The target is a DUF6076 domain-containing protein from Bacillota.

Target sequence: MSEVYEERLFNDRLRETRNCQELAAQENYKKKMADNAAISLYQKYYKRYAARVRVRQIKEPDFKKWKYRAMTKRDECTDGKITLSEFEKWLESSFPNRKKKE

Starting binder: SALARRYLRELAESEIDEMDDLVRLAIRYMKEYGDALRNSGLGLSEDEIERRKLSFFDSVMEVLERRHAEIIRRAAQ

Here is the predicted structure of the unmutated complex.
């Protein structure tokens, strides 16, 4: 399961077209794997794309934006600019409901 | 209070692994906590109810940050 595994499975670029480039064969896929470098990152770590896509979907847009707004409203409540009831009403509708498919 | 700690533990230990769903759960818990305080029969002043609700909000935000970091860490592996 050694060298054949590394290059054959994941070359999107049609290794066949690049077969003339015996460079991949010469370089030993193990060296590239062992290098653990940024090059390996693009070729192998992106196979964890489901995990990275979920991180991007979850991490950044909705929670961070909501948290900032919620903390701002909380401070307005403490400062007397809005009542607690107004803050709670805002809070209940403050985060978008996820639209479900039918 | 025991009630607040119960909600915070449920939020921290929830099996939910989607951050948006955790935020929705947290918002629901904050409403339920407020309702429970008002219906508690403890005779709490409005100022005390407000203080407890705002303190609970702050604690919920801390839990959500920890859950967010966990989700990011797990997804990056």

All structures and binding changes here were computed by a predictive model rather than measured.

## Round 1: positions 19 and 77

The first round changed the binder's methionine 19 to phenylalanine and glutamine 77 to aspartate. The modelled interface deteriorated sharply, and the starting design remained the incumbent. Met19, on helix 2, had rested against the target's Phe63, while the terminal Gln77 only grazed target Arg48. The variant could not be placed reliably. A rigid ring may fit poorly where flexible methionine sat, but neither mutation was tested alone.

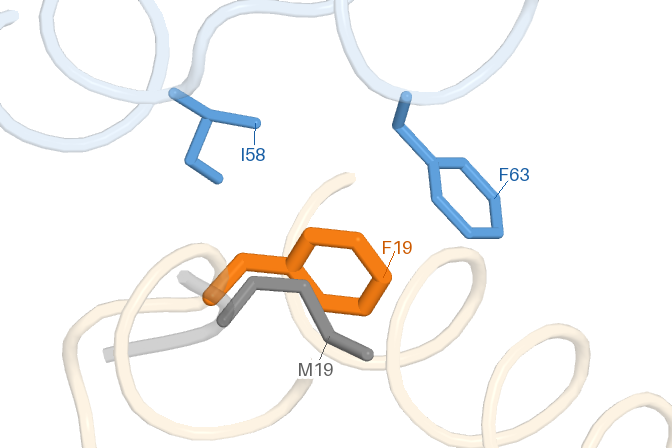
Methionine 19 to phenylalanine near target Ile58 and Phe63, with the old side chain gray, the new one orange and target residues blue. Each close-up shows one of several predicted models, with close polar atoms joined by dashes; some don't hold up in repeat predictions, and the text doesn't count them.

## Round 2: positions 50 and 68

Glutamate 50 to lysine and histidine 68 to lysine, both on helix 3, were together predicted to strengthen binding, and this design became the incumbent. The pose shifted. Position 50 had touched target Leu84 and now packed against target Cys77, donating a hydrogen bond to its backbone, which a charged glutamate side chain cannot do. Lys68 kept the contact with target Phe63 and added a salt bridge to Glu60. Either mutation could account for the gain.

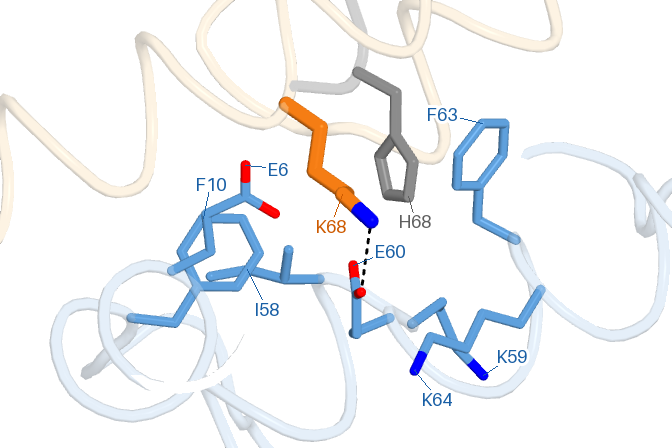
Histidine 68 to lysine, with target residues including Glu60 and Phe63.

## Round 3: positions 68 and 73

Next came lysine 68 to leucine and arginine 73 to aspartate. Predicted affinity hardly moved, so neither was kept. Leu68 traded the salt bridge for simple packing against target Glu60, and position 73 stayed out of contact. In the shifted pose, the binder's Asp20 paired with target Lys59, perhaps offsetting the loss.

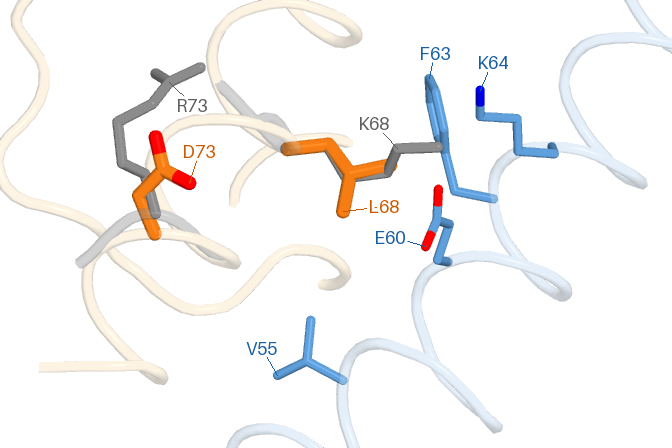
Lysine 68 to leucine and arginine 73 to aspartate, with target Val55, Glu60, Phe63 and Lys64.

## Round 4: positions 54 and 57

For leucine 54 to tyrosine with phenylalanine 57 to glutamate, the predicted effect was strongly negative. In the incumbent, Leu54 lay against the target's Arg74, Cys77 and Phe87, and Phe57 against its Ala70, Met71, Arg74, Phe87 and Leu91. No dependable pose emerged for the variant. Putting a charge into that largely nonpolar patch was probably costly, though the tyrosine may have contributed.

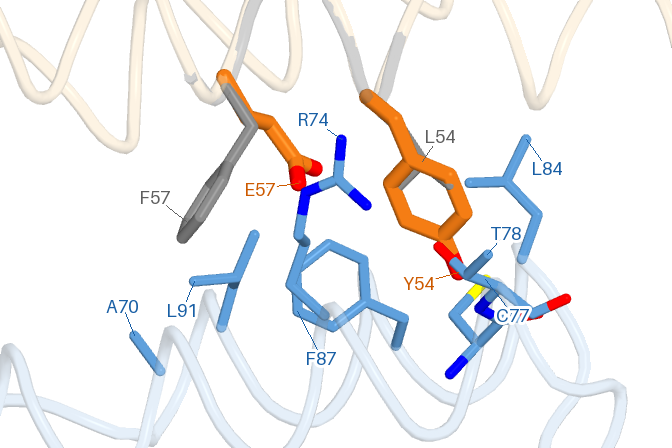
Leucine 54 to tyrosine and phenylalanine 57 to glutamate, overlaid on the earlier pose near target Arg74, Phe87 and Leu91.

## Round 5: positions 20 and 54

Changing aspartate 20 to valine and leucine 54 to arginine made predicted affinity far lower. Asp20 had touched the target's Lys59 and Phe95, close to the like charge of Asp62. Any relief of that repulsion may have been outweighed by putting charged arginine beside target Phe87, but the complex was too uncertain to show it.

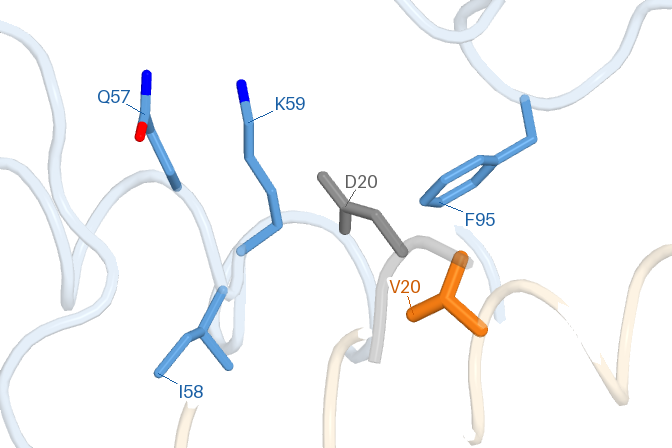
Aspartate 20 to valine, overlaid on the earlier pose near target Lys59 and Phe95.

## Round 6: positions 53 and 68

This round changed lysine 53 to methionine and returned lysine 68 to histidine. The modelled interface improved, and both mutations joined Lys50 in the incumbent. Salt bridges to the target's Glu88 and Glu60 disappeared, yet Met53 still lay against target Leu84 and Glu88, and His68 against target Glu60 and Phe63. Methionine may be the better neighbor for a leucine, although its share was not isolated.

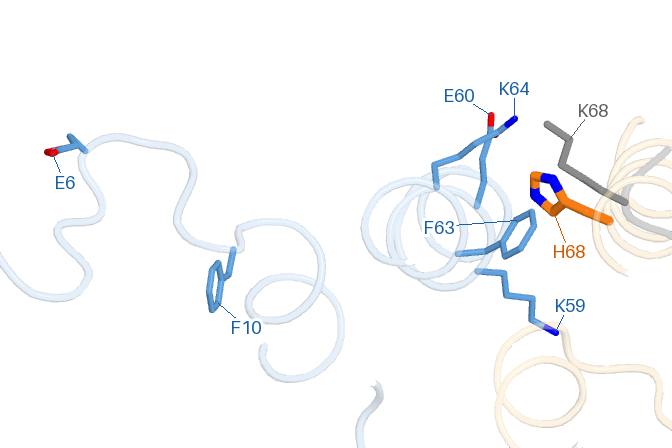
Lysine 68 to histidine, with target residues including Glu60, Phe63 and Lys64.

## Round 7: positions 5 and 62

Arginine 5 to glutamate and glutamate 62 to alanine had an essentially neutral predicted effect, and the incumbent stood. Neither binder position, on helices 1 and 3 respectively, held a consistent contact before or after, which probably explains why even a charge reversal passed unnoticed.

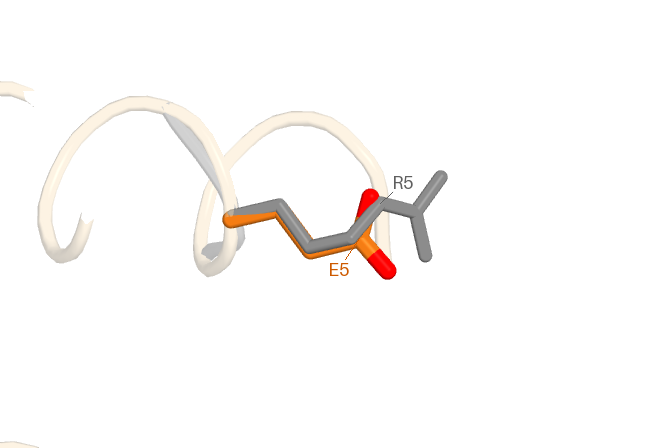
Arginine 5 to glutamate, with no target residue near enough to draw.

## Round 8: positions 64 and 65

Leucine 64 to aspartate and glutamate 65 to aspartate were predicted to weaken binding greatly. Leu64 had covered the target's Phe63 and Trp66, while Glu65 bridged to its Lys64 and Lys67. The binder adopted a different pose, with both aspartates paired to target Lys67 and Asp64 also to target Arg56. These salt bridges apparently could not replace nonpolar packing against the aromatic rings.

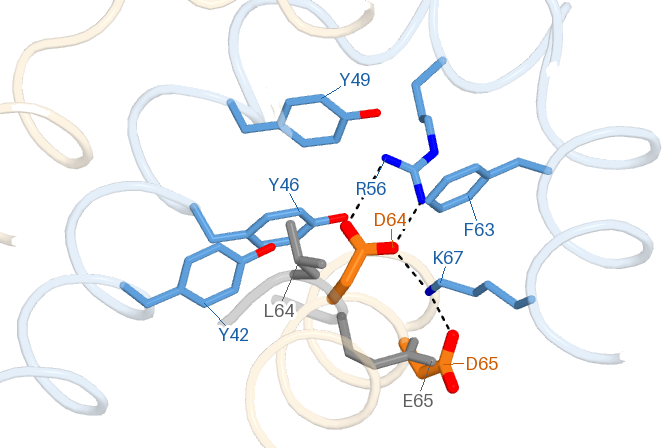
Leucine 64 and glutamate 65 each changed to aspartate, with target residues including Arg56, Phe63 and Lys67.

## Round 9: positions 47 and 62

With aspartate 47 to glutamate and glutamate 62 to alanine, predicted affinity stayed about level, and both were set aside. Neither helix 3 position engaged the target steadily. Elsewhere, the binder's Arg24 lost touch with target Asn97 at no evident cost.

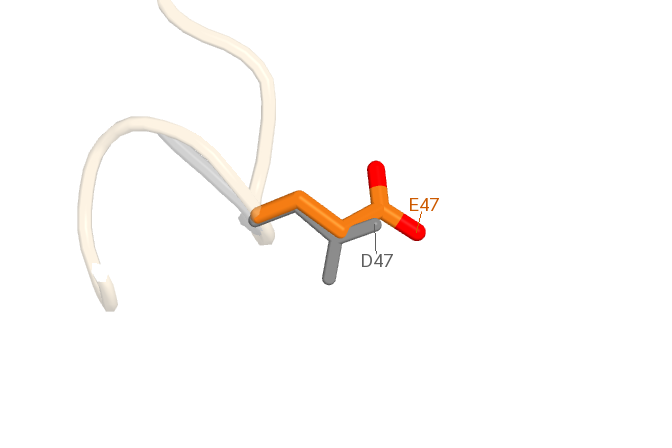
Aspartate 47 to glutamate, with no target residue in drawing range.

## Round 10: positions 10 and 33

Glutamate 10 to leucine and tyrosine 33 to arginine left the modelled interface about as good as before, and were not adopted. These were substantial chemical changes, but at sites without lasting target contacts. Packing lost elsewhere, against the target's Glu60, Glu88 and Asn97, seemed to matter little.

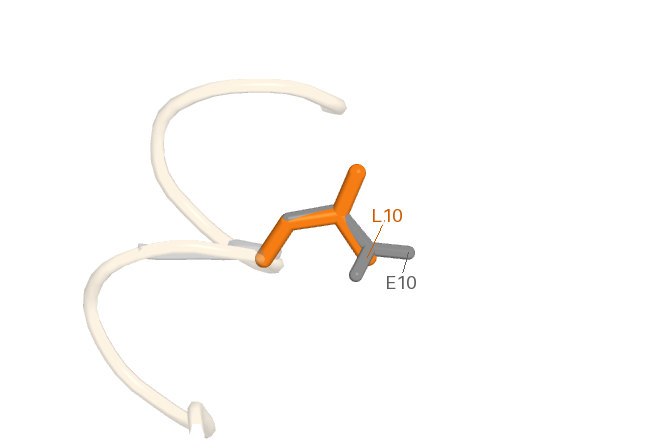
Glutamate 10 to leucine, with no target residue close enough to appear.

## Round 11: positions 47 and 74

Aspartate 47 to glutamate returned alongside the binder's arginine 74 to lysine. The predicted effect was negligible, leaving the incumbent in place. Both mutations preserved charge, and neither the old nor the new side chains held on to the target.

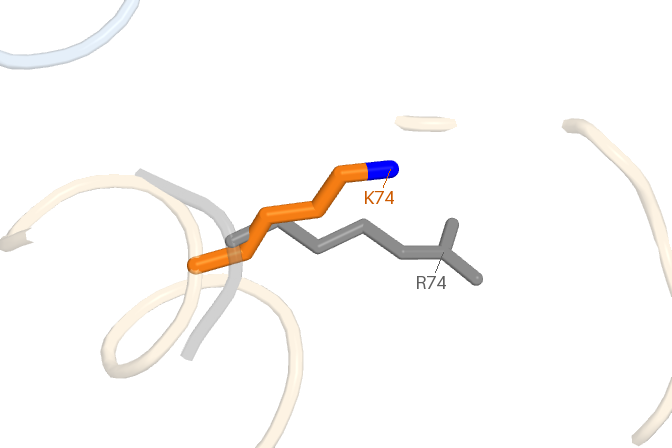
The binder's arginine 74 to lysine, with no target residue nearby to show.

## Round 12: positions 38 and 65

Arginine 38 to lysine and glutamate 65 to valine were predicted to leave binding much the same, and were dropped. Lys38 preserved the salt bridge to target Glu88. Val65 gave up the bridges to target Lys64 and Lys67, retaining only packing against the latter. Those bridges looked dispensable, although new contacts, including a hydrogen bond from the binder's Asp20 to the backbone of target Asp62, may have compensated.

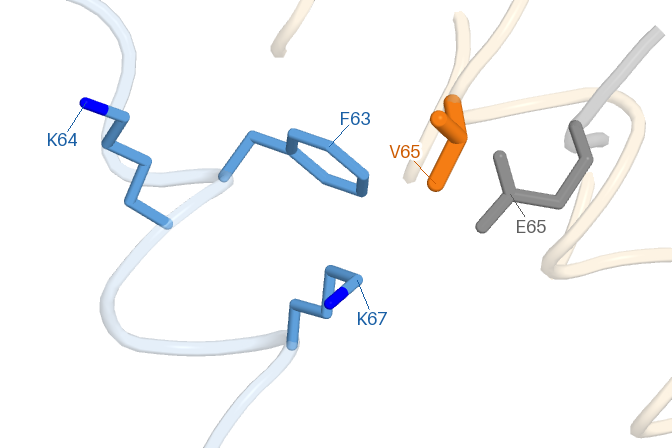
Glutamate 65 to valine beside target Phe63, Lys64 and Lys67.

## Round 13: positions 54 and 64

After leucine 54 to alanine and leucine 64 to valine, the modelled interface deteriorated badly. In a shifted pose, Ala54 lost the target's Cys77 and Phe87 and only brushed its Arg74, while Val64 kept target Phe63 but lost Trp66. Both replacements were nonpolar, suggesting that reach mattered as well at one or both sites.

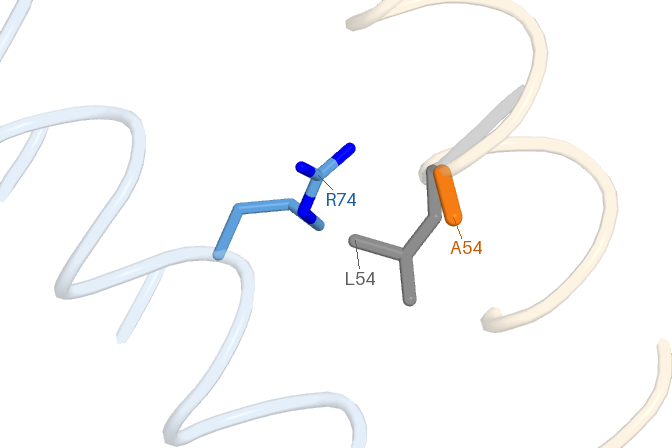
Leucine 54 to alanine beside target Arg74.

## Round 14: positions 21 and 54

Aspartate 21 to tyrosine was paired with leucine 54 to glutamine, and predicted affinity was much lower. The pose shifted, and position 21 lost its salt bridge to target Arg98. Gln54 hydrogen-bonded to target Thr78 but abandoned the leucine's packing partners. A polar contact seemed a poor substitute, though the missing bridge could also have mattered.

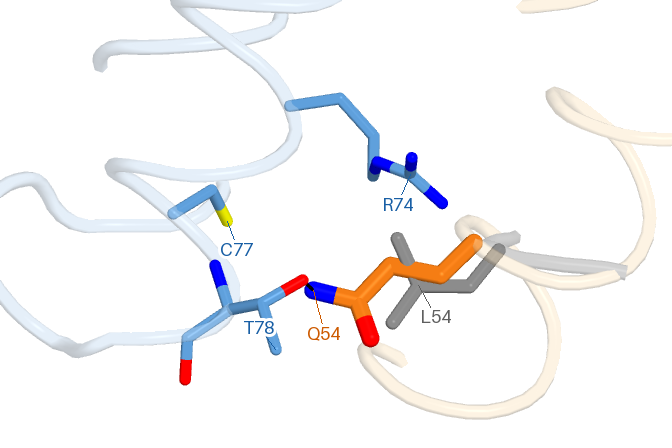
Leucine 54 to glutamine near target Arg74, Cys77 and Thr78.

## Round 15: positions 18 and 64

Glutamate 18 to glycine with leucine 64 to aspartate had a large negative predicted effect. Glu18, in a loop, had merely skimmed target Lys59, and glycine made no steady contact. The binder again settled differently, with Asp64 off the target's Phe63 and Trp66 and scarcely reaching its Tyr46. The echo of round 8 pointed to the loss of leucine, although glycine may also have loosened the loop.

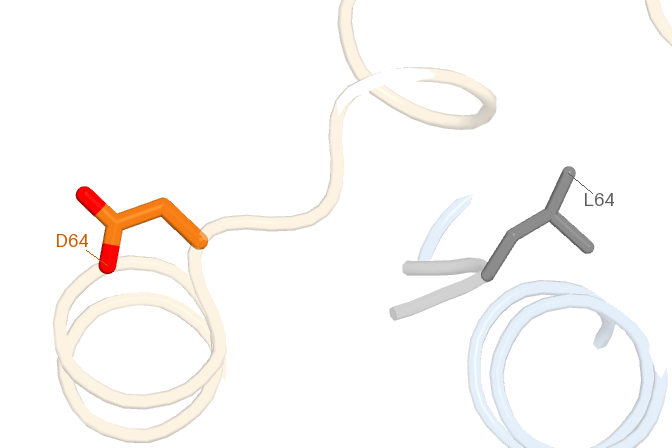
Leucine 64 to aspartate, with no target residue close enough to draw.

## Round 16: positions 38 and 50

Arginine 38 to methionine and lysine 50 to methionine were predicted to weaken binding. Met38 could not form the salt bridge to target Glu88. Met50 still touched target Cys77 but lost the backbone hydrogen bond and the contact with Leu84. A positively charged hydrogen-bond donor therefore seemed useful in at least one of these places.

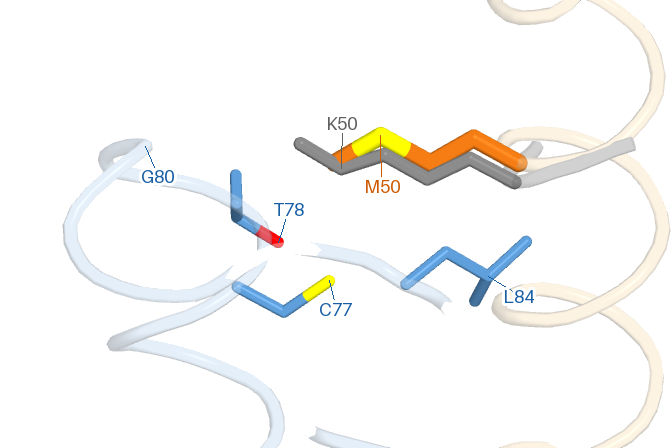
Lysine 50 to methionine near target Cys77, Thr78, Gly80 and Leu84.

## Round 17: positions 24 and 65

Arginine 24 to methionine and glutamate 65 to arginine brought no real change in predicted affinity, so the incumbent stayed. Met24 kept packing against the target's Phe95 and Asn97. It lost a hydrogen bond to the backbone of target Pro96 but also removed a like charge near Arg98, possibly an even trade. Arg65 only grazed target Lys67, again suggesting that the glutamate's bridges were optional.

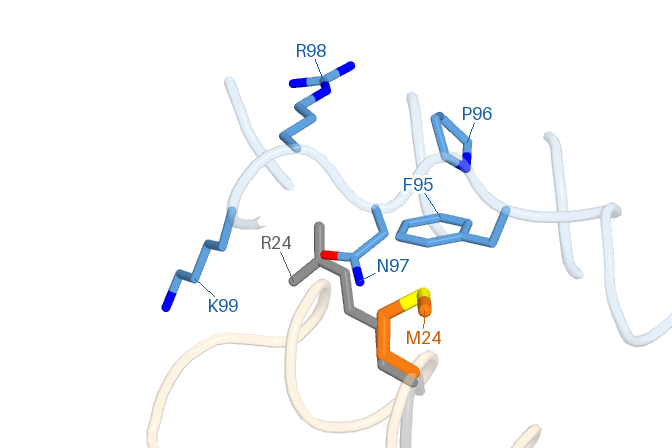
Arginine 24 to methionine beside target residues Phe95 through Lys99.

## Round 18: positions 24 and 54

With arginine 24 to lysine and leucine 54 to phenylalanine, the modelled interface held roughly steady, and neither was carried forward. Lys24 retained only target Phe95. Phe54 kept the target's Arg74, Cys77 and Phe87 and added Leu84, so a large nonpolar ring appeared to fit. That made bulk at position 54 a less likely explanation for round 4.

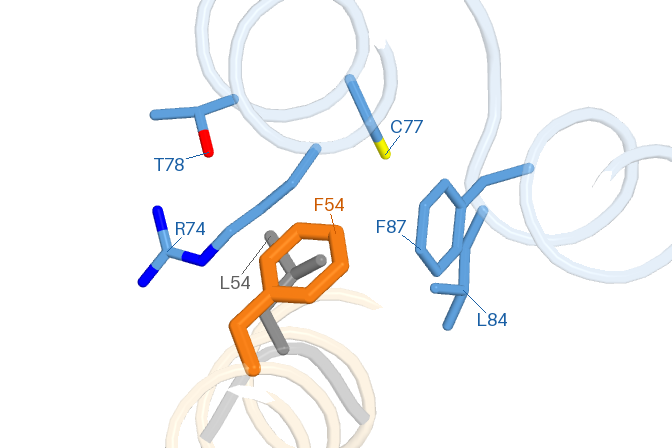
Leucine 54 to phenylalanine among target Arg74, Cys77, Thr78, Leu84 and Phe87.

## Round 19: positions 31 and 75

For lysine 31 to alanine and alanine 75 to glycine, the predicted effect was about neutral, and the incumbent remained. Ala31 still touched target Glu92, while position 75 exchanged packing against target Val55 for faint contacts with Tyr49 and Val53. Neither original side chain seemed essential.

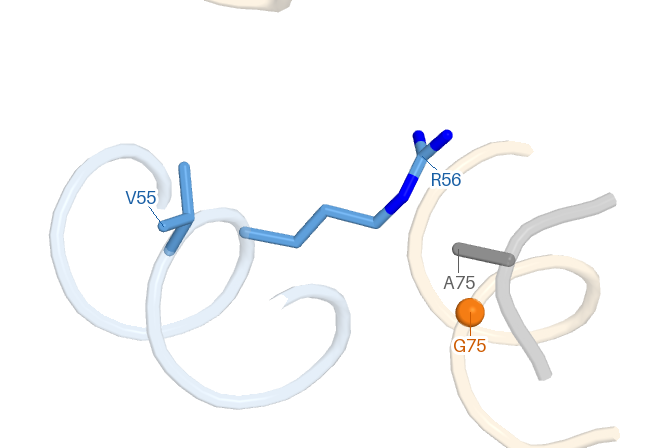
Alanine 75 to glycine near target Val55 and Arg56.

## What this target wants

The best design came from round 6. It differed from the start only by glutamate 50 to lysine and lysine 53 to methionine, yet its predicted affinity was far higher and its interface was modelled with confidence.

Final binder: SALARRYLRELAESEIDEMDDLVRLAIRYMKEYGDALRNSGLGLSEDEIKRRMLSFFDSVMEVLERRHAEIIRRAAQ

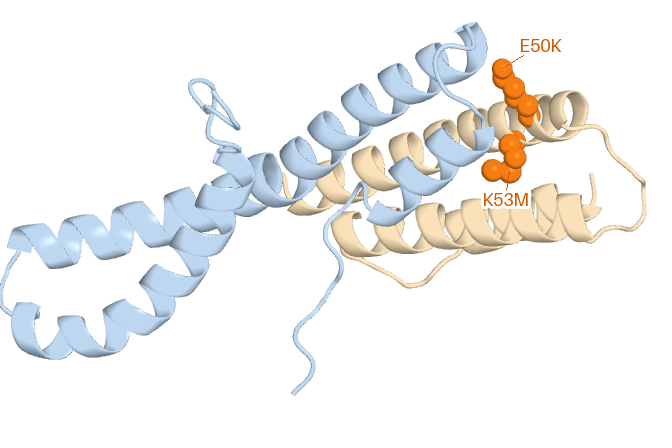
The final complex, with the target pale blue, the binder pale orange and side chains that differ from the start as orange spheres.

The predictions favored nonpolar packing on two target patches, although paired mutations left each residue's role an inference. The binder's Met19, Val23, Ile27, Met61 and Leu64 covered the patch around target Phe63 and Trp66, while its Leu54 and Phe57 covered the one around target Arg74 and Phe87. The preferred side chains were methionine at 19, leucine or phenylalanine at 54, phenylalanine at 57 and leucine at 64.

Around that core, the predictions favored lysine at 50 reaching the backbone of target Cys77, methionine at 53 beside target Leu84, and arginine or lysine at 38 facing target Glu88. Binder positions 24, 31, 65, 68 and 75 tolerated substitution, and mutations away from the interface offered no predicted gain. The changes to avoid were charged, polar or shorter side chains at 54, 57 and 64, even where they offered a new salt bridge or hydrogen bond.